A glutamate in a loop just beyond a helix stood out in this site, where the starting nanobody met it with both backbone and side chains. The target was an anti-sigma factor antagonist from an Actinomycetota bacterium, possibly a single domain of it. All structures and binding outcomes were predicted; none was measured.

Target sequence: MPWADDIAIFCQGRAMELDVSSRVGGSGARVNILRCSGNLDLETVDIFTGAALPLLETDGKPLIVDLSGVSFIDSMGLSGLIAALSHAREVELGLDLVVNTERVSRLLSLTGVDVLMPIHESLQGALASN

Starting nanobody: QVQLVESGGGLVQAGGSLRLSCAASGFIFSEARMAWYRQAPGKEREWVAAITSKNGKPRYADSVKGRFTISRDNAKNTVYLQMNSLKPEDTAVYYCNVTIFTDGGSSENYWGQGTQVTVSA

Co-folded model of the target and the binder:
């Protein structure tokens, strides 16, 4: 049954997983957390922005984007982070990143993202700042 | 030093109205996002409304849309919350909030002491 094997291939998992939660930050108000795992690239960036932008628009909470589970980011993935930042600036809400790998941290530094938004080594640090 | 002072809270019957004010100082008011939050007994602080500095665009939580109106007066360094059609579930301490952005994109949030709103059935 060759198409049965093809069906198994078509059911292979996603390159990125998202988890949305909220926590009370250091200020006492709730902060949204978008935890990303896997790749942030051309194939996944629309999934990322489709989650991030409504969190900034509809409930008035700052956003923490937790990239600690992200293994790969390309230029399309970076454009998604910039789009989220641009939207956060438009609605005047905070956008913070959690990055705990040197590879991702170095990429964000080389592209200047670390000048545009705060980067924390842990979620607890990001929450304390919010 | 940032200071936010809320006023206008009180006791009101359901269906009634109140207008909250928040007098602000210690920052460039015309460049700051202003917001209202509330906290009911036994509940977490929740966002109610916000108004941007750049174009004065208001945003509201779904639970208050159509009943509450946020506005700002940059000449008086004051943000307002007009609360109409009040319900008992609107009972809470209401807090004024400002978000100030620093170099490097960090944000700082400051809070007032709060004003009590009580809506009786």
């Amino acid at each position: 049954m060759p198409w049965a094997d093809d069906i198994a291939i078509f059911c292979q998992g996603r390159a990125m997983e998202l988890d949305v939660s909220s926590r009370v930050g250091g200020s006492g108000a709730r902060v949204n957390i978008l935890r990303c795992s896997g790749n942030l690239d051309l194939e996944t960036v629309d999934i990322f922005t489709g989650a991030a932008l409504p969190l900034l628009e509809t409930d008035g909470k700052p956003l923490i984007v937790d990239l600690s589970g992200v293994s790969f980011i390309d230029s399309m993935g970076l454009s998604g982070l910039i789009a989220a930042l641009s939207h956060a600036r438009e609605v005047e809400l905070g956008l913070d990143l959690v990055v705990n790998t040197e590879r991702v941290s170095r990429l964000l530094s080389l592209t200047g993202v670390d000048v545009l938004m705060p980067i924390h080594e842990s979620l607890q640090g990001a929450l304390a700042s919010n | 030093q940032v200071q936010l002072v809320e006023s206008g809270g009180g006791l009101v019957q359901a269906g009634g109205s109140l207008r909250l004010s928040c007098a602000a100082s210690g920052f460039i008011f015309s460049e700051a996002r202003m917001a209202w939050y509330r906290q009911a007994p036994g509940k977490e602080r929740e966002w109610v409304a916000a108004i941007t500095s750049k174009n004065g665009k208001p945003r509201y939580a779904d639970s208050v849309k159509g009943r509450f109106t946020i506005s700002r007066d940059n000449a008086k360094n004051t943000v307002y919350l007009q609360m109409n059609s009040l319900k008992p579930e609107d009972t809470a301490v209401y807090y004024c909030n400002v978000t100030i952005f620093t170099d490097g994109g960090s944000s700082e949030n400051y809070w007032g002491q709060g004003t009590q709103v009580t809506v009786s059935a």

Residues were numbered sequentially along each chain, without an antibody numbering scheme. The glutamate was target E92. Each round mutated the parent sequence, the best nanobody up to that point, and was compared with it.

Round 1 tested R59->F + G104->F. In CDR2, R59 formed a salt bridge with target E57, while G104 in CDR3 grazed target V115 through P118. The variant was predicted to grip less firmly and was dropped. It had no reliable pose, but phenylalanine could not have preserved the salt bridge.

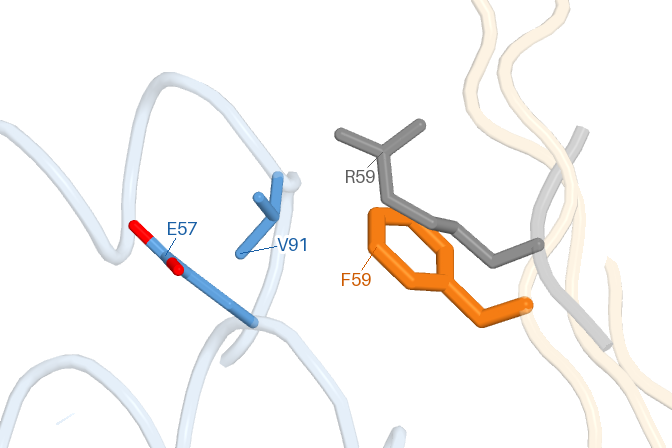
R59->F beside target E57 and V91, with the old side chain gray, the new one orange and target residues blue. Each close-up shows one of several predicted models, with close polar atoms joined by dashes; only those that persist from model to model count as bonds in the text.

Round 2 combined S53->H + F101->W. S53 in CDR2 hydrogen-bonded to target E92, and F101 in CDR3 rested on target E92, L93 and G94. Predicted affinity declined, and the parent stayed. The complex could not be modelled confidently; either larger side chain may have crowded this loop.

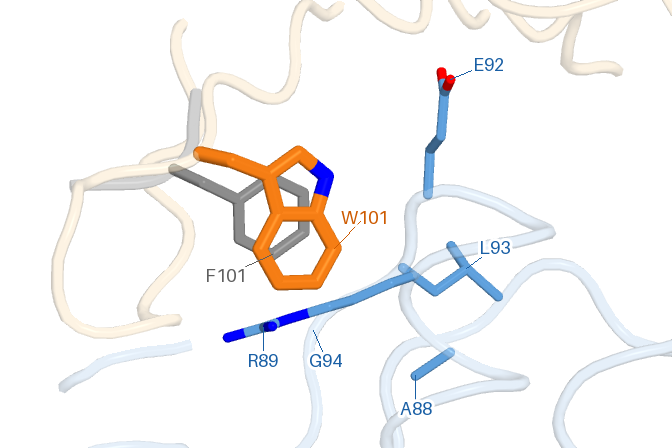
F101->W beside target E92, L93 and G94.

Round 3 introduced G104->R + S107->K in CDR3. G104 skimmed target V115 through P118, and S107 brushed target G94, S129 and N130. The modelled interaction benefited greatly, and this became the parent sequence. K107 lay against target G94 and formed a salt bridge with target D96, while binder R59 gained a hydrogen bond to the target E57 backbone. R104 made only glancing contact. The new charge pair was a plausible contributor, though neither mutation was tested alone.

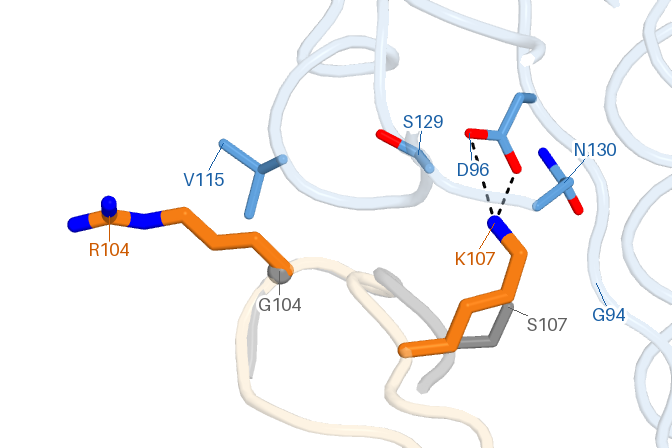
G104->R + S107->K near target G94, D96 and V115.

Round 4 examined R33->K + F101->Y. R33 in CDR1 hydrogen-bonded to the target G60 backbone and, like F101, leaned on target E92 and L93. The pair was a major setback for predicted binding and was discarded. No dependable pose emerged. Lysine lacks arginine's flat guanidinium group and tyrosine adds a hydroxyl, so even conservative changes may have disturbed a close fit.

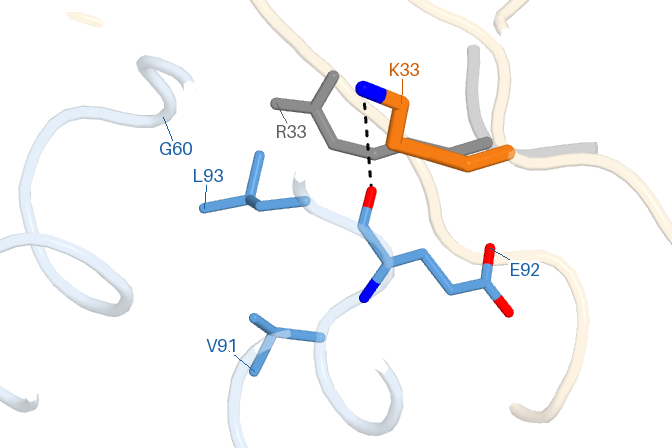
R33->K beside target G60, E92 and L93.

Round 5 paired K57->I + R104->G. Binder K57 in CDR2 had no persistent target contact, and R104 lightly touched target V115 through P118. In silico, this looked like a large downgrade, leaving the parent in place. I57 also made no lasting contact, G104 still grazed the same patch, and binder E44 newly packed against target R30. These contacts did not explain the decline, although the loss of two positive charges may have mattered.

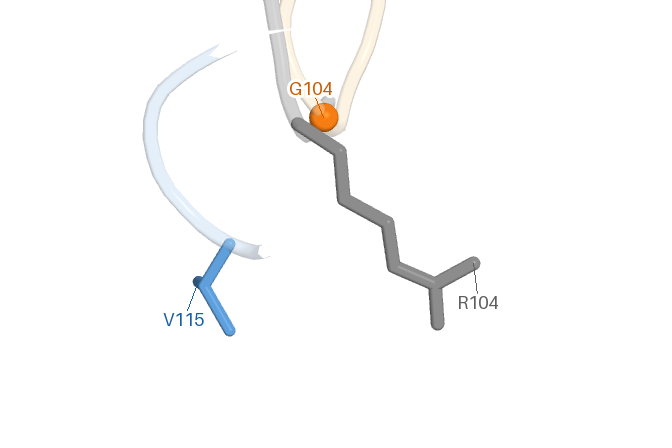
R104->G beside target V115.

Round 6 tested S106->L + N109->H in CDR3. S106 brushed target P118, and N109 lay against target S27. The pair was a predicted winner and was carried forward. L106 packed against the proline, while H109 kept target S27, reached target N130 and hydrogen-bonded to the target S129 backbone. Added surface contact probably outweighed the loss of K107's packing on target G94.

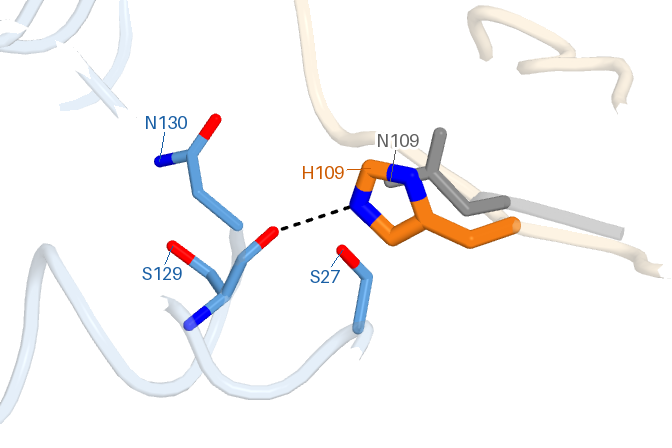
N109->H beside target S27, S129 and N130.

Round 7 combined A32->K + R59->T. A32 in CDR1 grazed target E92, while R59 engaged target E57 through packing, a salt bridge and a backbone hydrogen bond. The resulting binder was expected to hold less firmly and was set aside. K32 remained marginal to the glutamate, and T59 made no stable contact. Threonine was probably too short to replace arginine's reach.

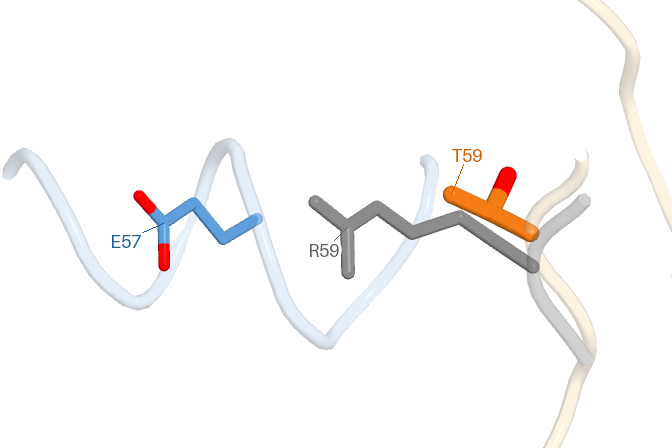
R59->T beside target E57.

Round 8 introduced S53->R + K107->S. S53 hydrogen-bonded to target E92, and K107 paired with target D96. Computed affinity fell steeply, so the parent was retained. Without a trustworthy pose the cause was uncertain, but S107 could not form the salt bridge, and arginine may have been too bulky at 53 despite its complementary charge.

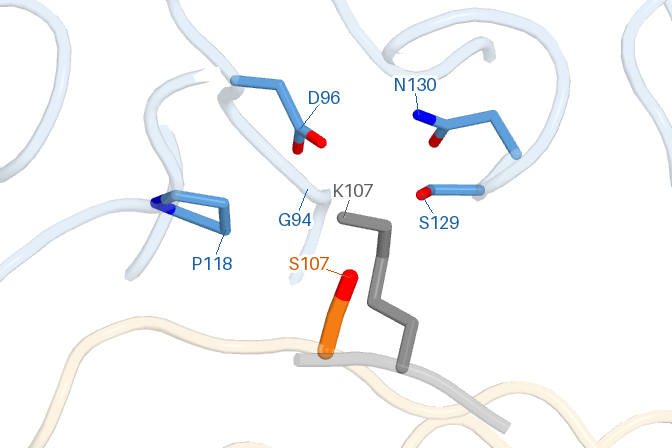
K107->S near target G94 and D96.

Round 9 examined S53->N + R59->Q, replacing the CDR2 partners of target E92 and E57, respectively. The predicted interaction suffered badly, and the variant was dropped. N53 kept the backbone hydrogen bond to target E92 but traded the side-chain bond for packing. Q59 bonded to the target E57 backbone without a salt bridge. Weaker polar pairing with both glutamates was a likely reason.

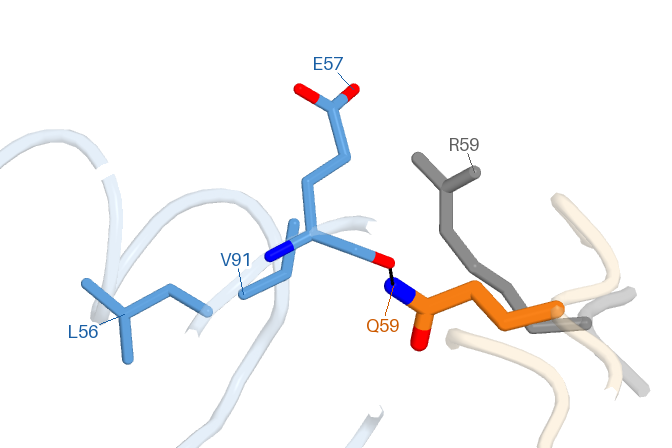
R59->Q near target E57 and V91.

Round 10 paired G105->H + H109->W in CDR3. G105 skimmed target P118, while H109 contacted target S27, S129 and N130. Together they improved modelled binding and formed the new parent sequence. H105 hydrogen-bonded to the backbone of target V115 and L116 and packed along target L116 through P118, although L106 lost the proline. W109 gave up the hydrogen bond but covered target G26, S27, S129 and N130. Broader coverage by either ring may have helped.

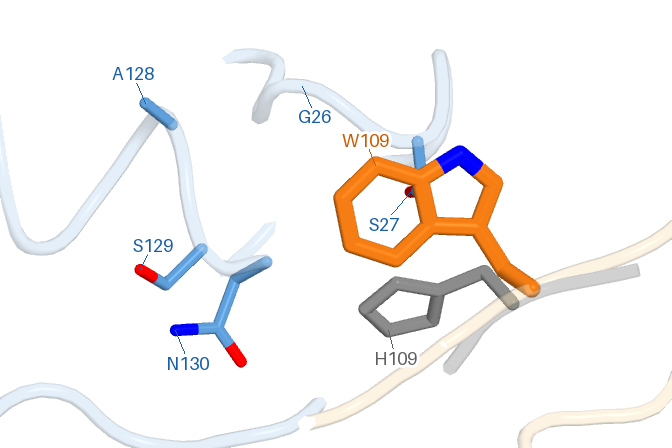
H109->W beside target G26, S27, S129 and N130.

Round 11 tested H105->G + L106->Y. H105 lay along target V115 through P118, whereas L106 had no consistent contact. The computation indicated an upgrade, and both mutations were kept. G105 merely brushed target P118, but Y106 packed against it and R104 settled onto target V115. Aromatic rings stack well on proline, and glycine may have given the loop room to adjust. The hydrogen bonds of H105 were evidently dispensable here.

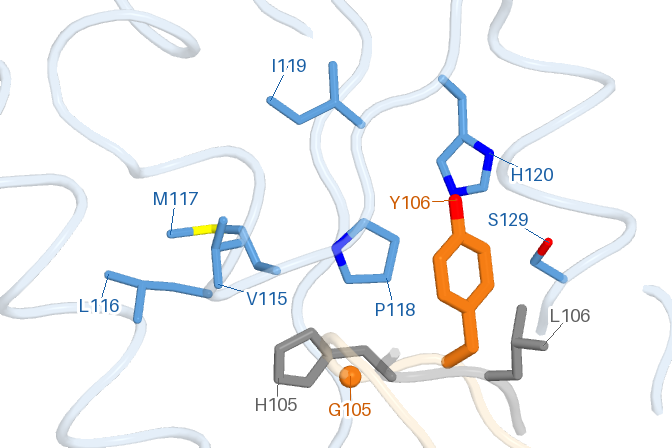
H105->G + L106->Y near target V115 through P118.

Round 12 combined Y106->P + W109->T. Y106 rested on target P118, and W109 spanned target G26, S27, S129 and N130. The pair lost by a wide margin in predicted binding and was discarded. Its placement was uncertain. Removing both aromatic rings probably sacrificed packing, and proline may also have constrained CDR3.

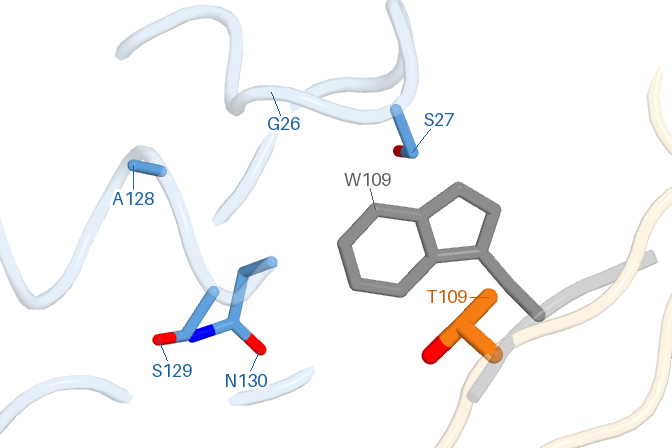
W109->T near target G26, S27, S129 and N130.

Round 13 introduced S53->N + R104->V. S53 hydrogen-bonded to target E92, and R104 lay against target V115. The modelled grip was much weaker, and the parent stayed. Yet N53 preserved the hydrogen bonding, and V104 packed against target V115 and M117. The contacts gave no explanation; lost charge near target D114 was one possibility.

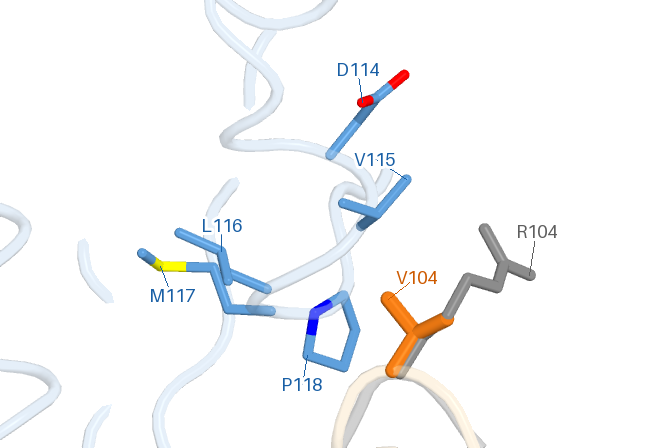
R104->V near target D114, V115 and M117.

Round 14 examined S53->I + R104->I, again replacing the partners of target E92 and V115. Predicted affinity dropped sharply, and neither mutation was kept. I53 packed against target E92 with only the backbone hydrogen bond remaining, and I104 stayed on target V115. Elsewhere, binder R33 lost target L93 and F101 lost target G94, though R33, E44 and K107 gained contacts with target E92, R30 and N130, respectively. The fit around the glutamate loop may have shifted unfavorably.

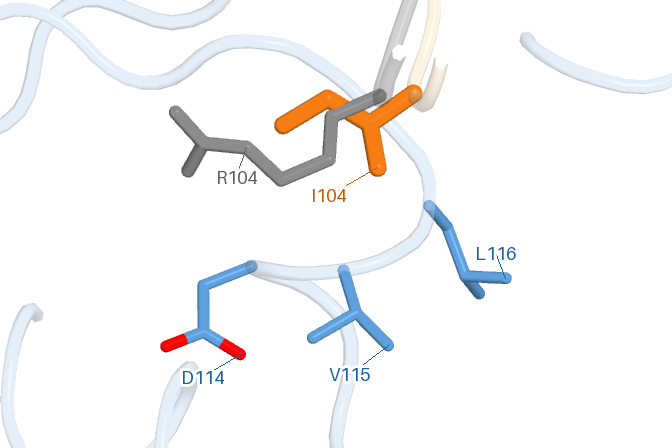
R104->I near target D114, V115 and L116.

Round 15 paired R33->D + F101->L. Both original residues packed against target E92 and L93, with F101 also reaching target G94. The computed interaction suffered severely, leaving the parent unchanged. No credible pose was obtained. Aspartate may have repelled the glutamate, and leucine offered less surface than phenylalanine.

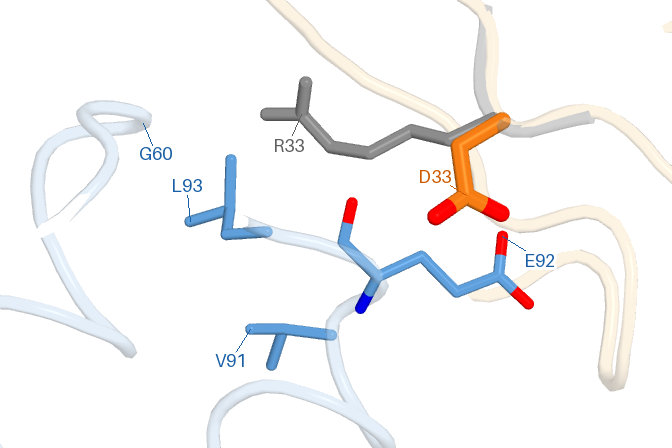
R33->D, laid onto the parent's pose, near target G60, E92 and L93.

Round 16 tested K107->R + W109->H. K107 formed the salt bridge with target D96, and W109 covered target G26, S27, S129 and N130. This was a setback for predicted binding and was not adopted. R107 kept the bridge, packed against target G94 and hydrogen-bonded to target N130. H109 touched target S27 and bonded to the target S129 backbone but covered less surface, which may have outweighed those gains.

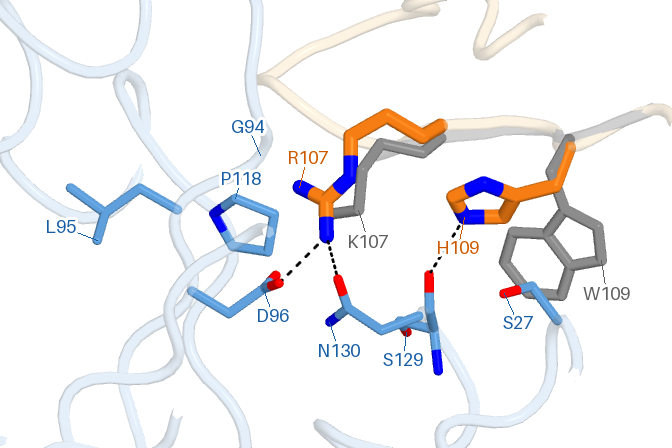
K107->R + W109->H near target S27, D96, S129 and N130.

The best design was the round 11 variant, carrying G104->R + S106->Y + S107->K + N109->W relative to the start. It had a confidently modelled interface and was predicted to bind far better than the starting nanobody.

Final nanobody: QVQLVESGGGLVQAGGSLRLSCAASGFIFSEARMAWYRQAPGKEREWVAAITSKNGKPRYADSVKGRFTISRDNAKNTVYLQMNSLKPEDTAVYYCNVTIFTDRGYKEWYWGQGTQVTVSA

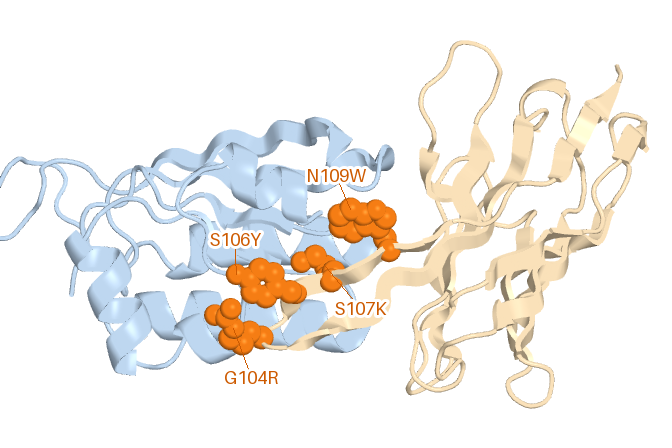
The final complex, with the target pale blue, the binder pale orange and side chains that differ from the start as orange spheres.

Because mutations came in pairs, individual preferences remained inferences. Around target E92, the predictions favored the original arrangement: a small hydroxyl side chain at binder 53, backbone hydrogen bonds from S53 and K54, and packing by T52, R33 and F101. They also favored arginine at 59, reaching target E57. Framework residues Y37, E44, W47 and W111, never varied, supported the site at target S27, A29, R30, D59 and G60.

In CDR3, the predictions favored arginine at 104 against target V115, flexible glycine at 105, tyrosine at 106 on target P118, a positive charge at 107 facing target D96, and a broad aromatic ring at 109 across target G26, S27, S129 and N130. They argued against enlarging S53, replacing R33 or F101, removing the charge at 59, 104 or 107, and shrinking the rings at 106 and 109.